# Fitting an antibody to an ABC transporter protein

The surface this antibody covers includes the target's N-terminal loop, a nearby charged loop, some hydrophobic strand residues and one face of a helix. The target is an ABC transporter ATP-binding protein from Gammaproteobacteria, or possibly one domain of it.

Target sequence: MPSPFLEIIELADGTVALRRPDEEGKPLLTIEFSEEARDFLQGNYVEVAKAMISTGMQMAGQIMEEDPDLEFDEHRVLH

Starting antibody Fv: VH: EVKLLESGPGLVQPSQTLSLTCTVSGFSEKHYVDSWVRQPPGKGLEWIAAITNKGSPYYNSALKSRLSINRDTSKSQVFLKMNSLQTEDTAIYFCTRFATLRGYSYWGPGTMVTVSS VL: DIQMTQSPPSLSASLGDKVTITCQASQDLYFQFAWYQQKPGKAPRQLIRYIPNLLLGTPSRFSGSGSGRDFSFSISNVASEDIASYYCLQLRSGMTFGAGTKLEIK

A model of the two together, with the target as the first chain:
Amino acid sequence: MPSPFLEIIELADGTVALRRPDEEGKPLLTIEFSEEARDFLQGNYVEVAKAMISTGMQMAGQIMEEDPDLEFDEHRVLH
Amino acid sequence: EVKLLESGPGLVQPSQTLSLTCTVSGFSEKHYVDSWVRQPPGKGLEWIAAITNKGSPYYNSALKSRLSINRDTSKSQVFLKMNSLQTEDTAIYFCTRFATLRGYSYWGPGTMVTVSS
Amino acid sequence: DIQMTQSPPSLSASLGDKVTITCQASQDLYFQFAWYQQKPGKAPRQLIRYIPNLLLGTPSRFSGSGSGRDFSFSISNVASEDIASYYCLQLRSGMTFGAGTKLEIK
């Protein structure tokens, strides 16, 4: 299921990762559950990890838009 | 301020090849996806193709055999070619850039392409 | 490919009404979903990004919800400037827009 945007994938070892599809190397983030946690969640740990990534993407986007850049002269005034 | 502007031929004849250019200015993020989206008169939006900042192309599967998308990073331009035009390819063609981490898109005003004998 | 089923195709509302538009995807979309507004003769404008819930910067009378495959978009206190077509968009596999919902004011 390739996407030109960001993708959530499951790796062979059960790790869930967020990555850019056309870049090799390190994912943007990974979620790895302990064996005990995987046993507790049974078949649901992948979906739990995907939900965690989705929430994180929302928060990261909001944080980046709210970063102050008032140190530069070319900005609009924020109130 | 981020600006996108499409340019194209306006009127073309059936069987010809459409060539569109999108020029982007004022964008500073490193990771993005550029797409072409069309809208036939009175109809909805249809995605055509995308290209990443690394140059990886993606195509609408229904149109893929007729499409080519490319970029020239030094000129901040994205190009679309569509072969074998038919009258049903008449539409407004929009260029859009999606900032992938922010999840936000910027759009050009669109350019009308009419395919008529 | 991922199909998007958007309902209804059109709405007629009075000023001050609440309206709701739904989209159903053929596969789970996770965070890879957005809502767009398009006024006549204009380019689409994104209203909601990457979430089933409304972003903090979006006007309070707009709201989005849903998860998995089922998403909804609502406008409370409908105003004349809301006359537009509204589209859902999936970003998990290429881009697929819903068929759109045309909002008219009586």

All structures and outcomes here are predicted by computer, and none has been measured. Each trial applies script-chosen mutations to the running best. Antibody residues are marked heavy or light, and all others belong to the target. Numbering is sequential along each chain rather than following an antibody scheme.

## Trial 1: heavy T100V, light F31R

Q: What do heavy T100V in CDR-H3 and light F31R in CDR-L1 do together?

A: They cause a large predicted loss, so the starting design stays. Heavy T100 originally rests against F5, while light F31 nestles among L6, I8, L18, S54 and M57. The mutant cannot be placed reliably, so its contacts are unknown. Burying a charge in that greasy patch is a plausible cause, but neither mutation is tested alone.

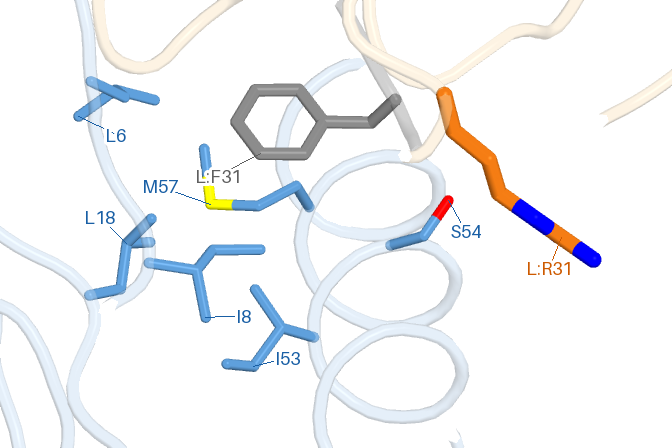
Light F31R near L6, I8, L18 and M57, with the old side chain gray, the new one orange and target residues blue. Dashes in these pictures mark polar contacts in a single prediction; the discussion ignores those that don't recur across predictions.

## Trial 2: light R92Q

Q: How does light R92Q in CDR-L3 fare?

A: It is a predicted gain and becomes the running best. Both arginine and glutamine make a backbone hydrogen bond with S3, so direct contacts don't explain the result. Small shifts elsewhere may contribute: light Y30 adds a backbone hydrogen bond with S54 and light Q32 settles against L6, although heavy H31 loses its bond to R20.

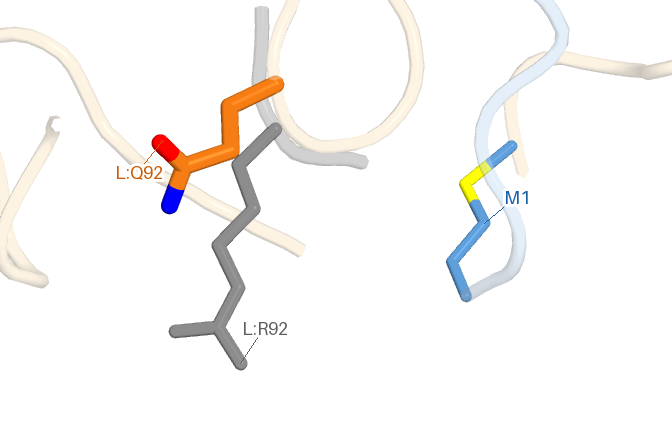
Light R92Q beside target M1.

## Trial 3: light S93T/M95D

Q: What follows from light S93T/M95D, also in CDR-L3?

A: A predicted loss follows, and the pair is dropped. Light position 93 only grazes M1 and S3 with either side chain. Light D95 still meets F5, but it offers that ring a carboxylate in place of nonpolar methionine. This mismatch may be responsible, though the mutations aren't separated.

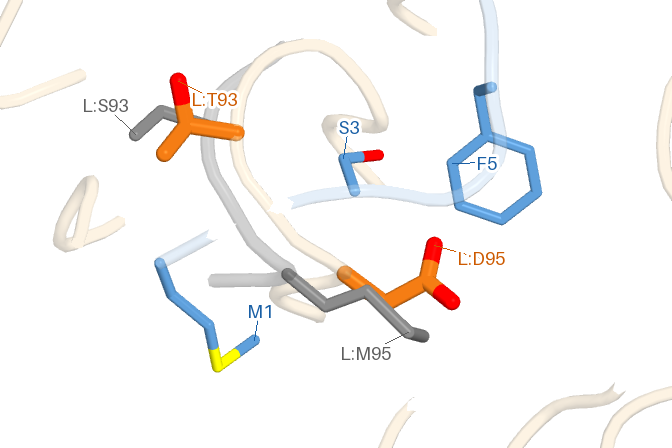
Light S93T/M95D with target M1, S3 and F5.

## Trial 4: light Y30D/R49S

Q: What happens with light Y30D/R49S, in CDR-L1 and the framework?

A: The prediction barely moves, and the running best stays. Light D30 keeps the tyrosine's contact with I8 but lets go of K50 and S54, while light S49 gives up the salt bridge to E65. Heavy R102 pairs with E65 instead, which may compensate.

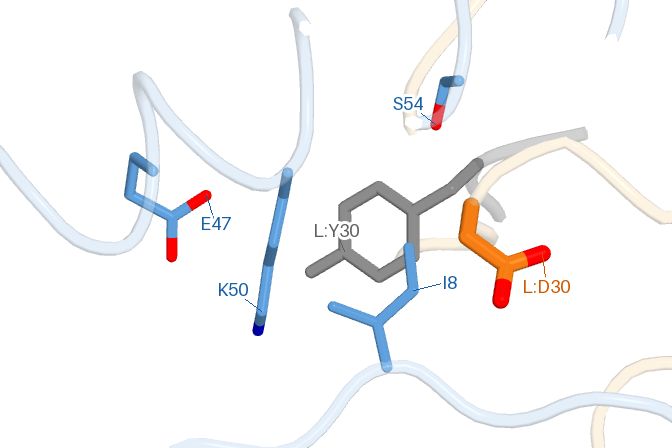
Light Y30D with target I8, E47, K50 and S54.

## Trial 5: light I51Y

Q: What is the effect of light I51Y in CDR-L2?

A: It is predicted to be neutral and is not kept. Isoleucine only brushes Q58, whereas the tyrosine residue makes a backbone hydrogen bond with it. Light N53 meanwhile slips off G61, so the changes may cancel.

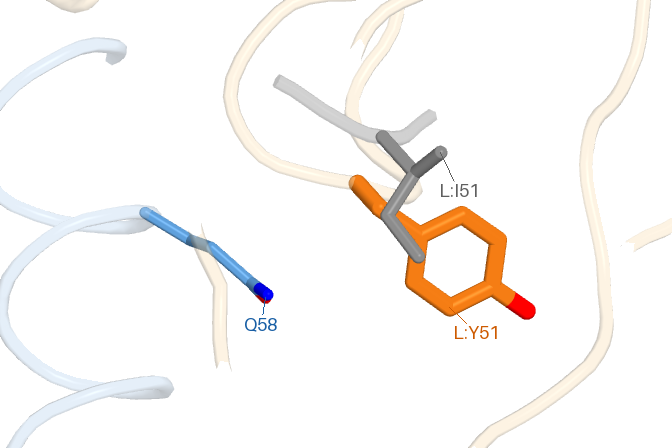
Light I51Y beside target Q58.

## Trial 6: light Q32N/F33L

Q: How does the design respond to light Q32N/F33L in CDR-L1?

A: It shows a predicted loss. Light Q32 lies against L6 and hydrogen-bonds to its backbone, but asparagine, one carbon shorter, hardly reaches it. Light position 33 has no lasting target contact either way, though changing it could disturb the loop's support.

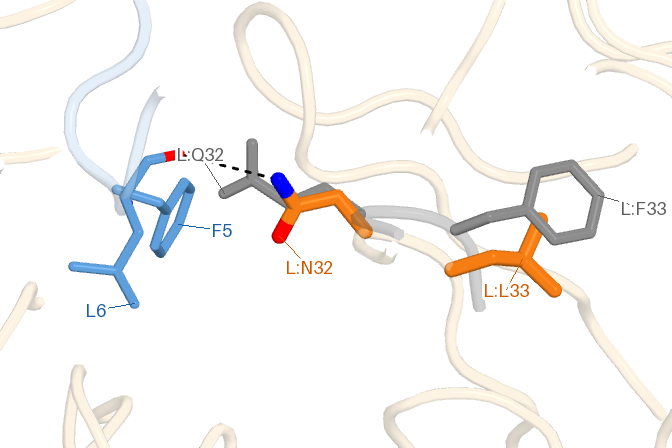
Light Q32N/F33L with target F5 and L6.

## Trial 7: heavy A50S

Q: What does heavy A50S do in CDR-H2?

A: The predicted result is a tie, so alanine stays. Serine turns a glancing contact with P4 into closer packing, but a hydroxyl probably has little to offer a nonpolar proline ring.

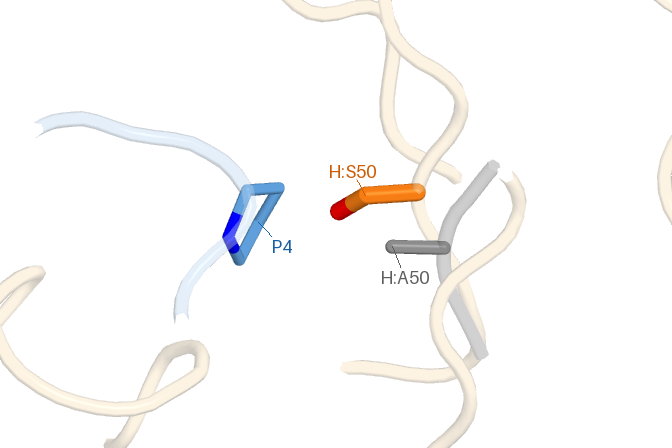
Heavy A50S beside target P4.

## Trial 8: heavy L101I

Q: How does heavy L101I in CDR-H3 compare with the running best?

A: It comes out level in the prediction and is set aside. Leucine skims R20, L28 and M57, while its isomer sits more snugly against R20 and L28. The closer fit brings no evident benefit.

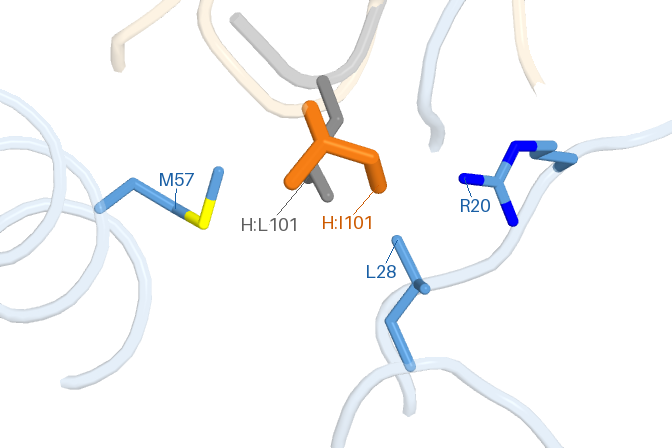
Heavy L101I with target R20, L28 and M57.

## Trial 9: heavy T52M, light L91P

Q: What comes of heavy T52M in CDR-H2 with light L91P in CDR-L3?

A: The pair gives a predicted loss. Heavy T52 touches P4 and hydrogen-bonds to D22, whereas methionine, with no hydroxyl, lies against M1 and P2. Heavy S56 also loses its packing with D22. Light P91 retains the contacts with S3 and F5 and adds P4. The looser hold on D22 is a likely cause, though proline could also strain its loop.

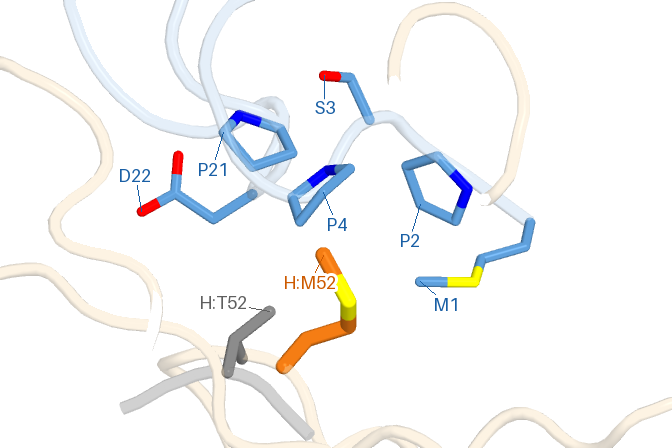
Heavy T52M with target M1, P2, P4 and D22.

## Trial 10: light Q32W/L55K

Q: Where does light Q32W/L55K, spanning CDR-L1 and CDR-L2, lead?

A: It leads to a predicted loss. Tryptophan covers L6 and I8 but lacks glutamine's hydrogen bond to the L6 backbone. Light K55, like the leucine before it, scarcely meets E65 and forms no salt bridge. Both replacements of light Q32 lose the same bond, suggesting that it matters, although each comes with another mutation.

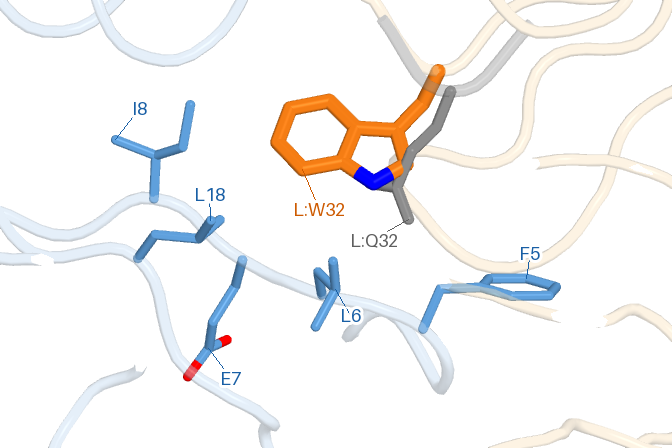
Light Q32W with target F5, L6, I8 and L18.

## Trial 11: light F31N

Q: What does light F31N do in CDR-L1?

A: This mutation is a predicted loss. Phenylalanine spans L6, L18, S54 and M57, while asparagine holds only S54. With no accompanying mutation, this is good evidence that the patch prefers a large nonpolar side chain, which also fits trial 1.

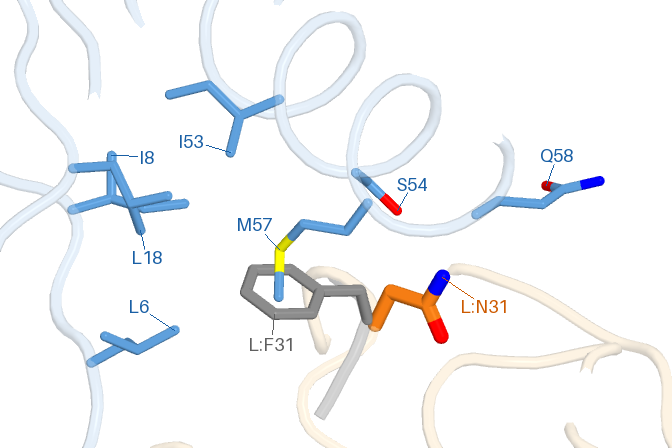
Light F31N with target L6, L18, S54 and M57.

## Trial 12: heavy F98E

Q: How does heavy F98E in CDR-H3 turn out?

A: The prediction is essentially unchanged, and phenylalanine stays. Glutamate lies against F5 as the ring does, perhaps through its methylene groups, and light Y50 picks up M57. A charge beside F5 is apparently tolerable at this position.

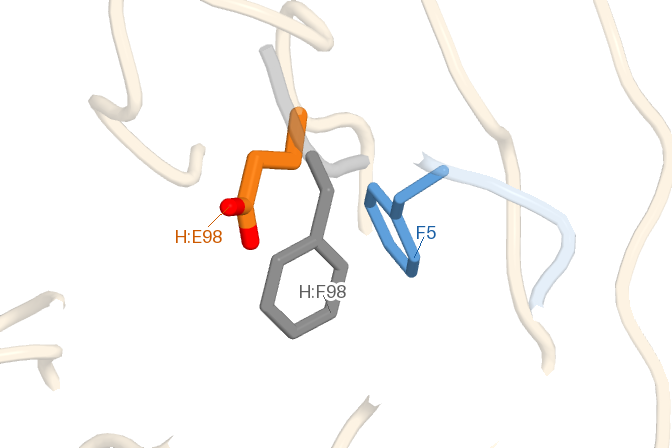
Heavy F98E beside target F5.

## Trial 13: heavy Y58I/F98M

Q: What about heavy Y58I/F98M, in CDR-H2 and CDR-H3?

A: Together they bring a predicted loss. Heavy Y58 runs along P2, S3 and P4, while isoleucine trades S3 for M1. Heavy M98 keeps the F5 contact. Since that position tolerates glutamate, suspicion falls on the missing tyrosine, but methionine is not ruled out.

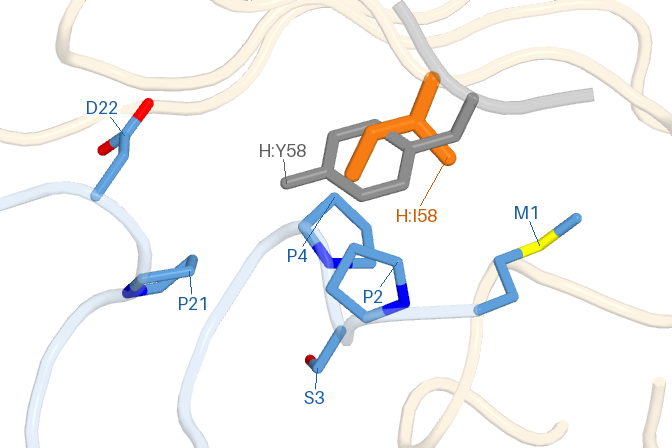
Heavy Y58I with target M1, P2, S3 and P4.

## Trial 14: heavy L101K, light L91I

Q: What results from heavy L101K in CDR-H3 plus light L91I in CDR-L3?

A: The outcome is a predicted loss that the contacts don't explain. Heavy K101 stays at the fringe, as leucine does, and light I91 preserves the contacts with S3 and F5. Repulsion between lysine and R20 is one possibility.

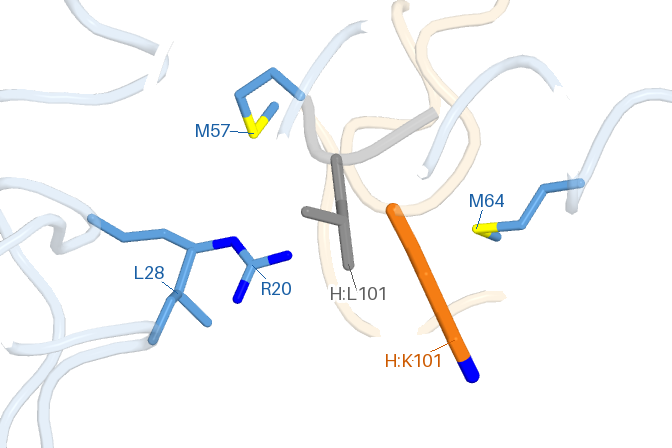
Heavy L101K with target R20, L28, M57 and M64.

## Trial 15: light P52N

Q: What does light P52N do in CDR-L2?

A: It delivers a predicted gain and joins light R92Q in the running best. Proline simply leans on Q58, whereas asparagine also hydrogen-bonds to it. Nearby, light Y50 gains M57, and light R49 exchanges its E65 salt bridge for a bond to the G61 backbone. The benefit could come from the new bond to Q58 or from relaxing proline's constraint on the loop.

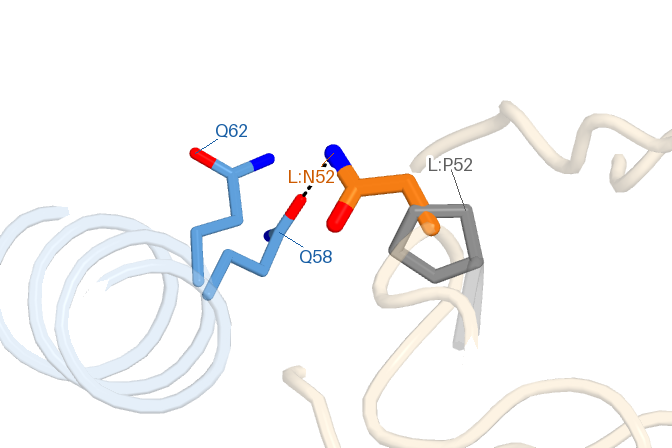
Light P52N with target Q58 and Q62.

## Trial 16: heavy Y104L, light N52I

Q: How do heavy Y104L in CDR-H3 and light N52I in CDR-L2 fare?

A: A predicted gain makes this pair part of the running best. Light I52 stays against Q58 without asparagine's hydrogen bond, while light Y50 gains a backbone bond with Q58. Heavy position 104 goes from grazing P68 to having no stable contact. Asparagine's bond thus seems dispensable, but neither mutation can take sole credit.

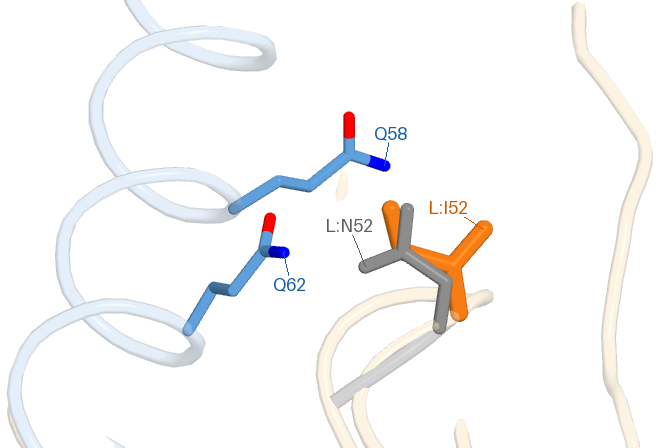
Light N52I with target Q58 and Q62.

## Trial 17: light L56F

Q: What is the effect of light L56F in CDR-L2?

A: It makes no appreciable predicted difference and is not adopted. Leucine hardly reaches E65, while phenylalanine rests on D67. An acidic neighbor probably offers little reward for a larger hydrophobic group.

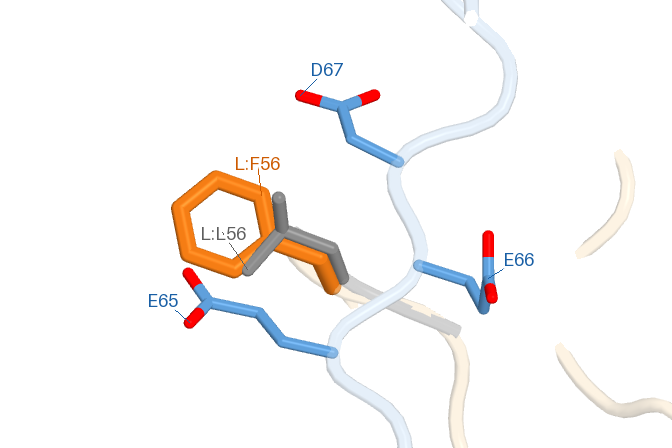
Light L56F with target E65, E66 and D67, the old binder overlaid on the new pose.

## The final design: light P52I/R92Q, heavy Y104L

The overall best comes from trial 16. It represents a large predicted gain over the start, and confidence in its modelled interface is moderate.

Final sequence: VH: EVKLLESGPGLVQPSQTLSLTCTVSGFSEKHYVDSWVRQPPGKGLEWIAAITNKGSPYYNSALKSRLSINRDTSKSQVFLKMNSLQTEDTAIYFCTRFATLRGLSYWGPGTMVTVSS VL: DIQMTQSPPSLSASLGDKVTITCQASQDLYFQFAWYQQKPGKAPRQLIRYIINLLLGTPSRFSGSGSGRDFSFSISNVASEDIASYYCLQLQSGMTFGAGTKLEIK

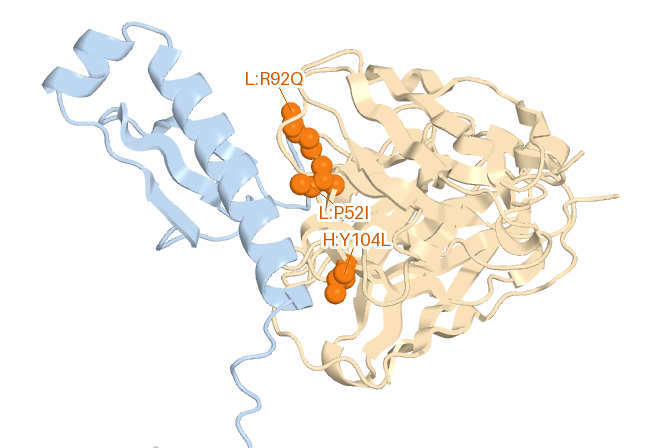
The whole final complex, with the target pale blue, the binder pale orange and side chains that differ from the start as orange spheres.

## What this target wants

The predictions most clearly favor a large hydrophobic side chain at light position 31, covering L6, I8, L18 and M57. Next door, they appear to favor light Q32, which has the reach and polarity to bond with the L6 backbone.

On the N-terminal loop, F5 is surrounded by heavy V33, F98 and T100 together with light L91 and M95, while heavy Y58 lines P2 through P4. Mostly nonpolar groups suit this region, although heavy position 98 accepts glutamate. The charged loop takes polar partners: small hydroxyl side chains at heavy T52 and S56 for D22, with heavy H31 and K54 beside E23.

Along the helix, light Y50, I52 and N53 gather around Q58, and light R49 again pairs with E65 in the final model. The predictions favor replacing proline at light position 52, and prefer glutamine to arginine at light position 92.

They argue against a small polar residue at light position 31. Less certainly, because the evidence comes from paired mutations, they disfavor arginine there, aspartate at light position 95, and giving up the hydrogen bonds to L6 or D22. Extra contact at the edges does not by itself promise a predicted gain.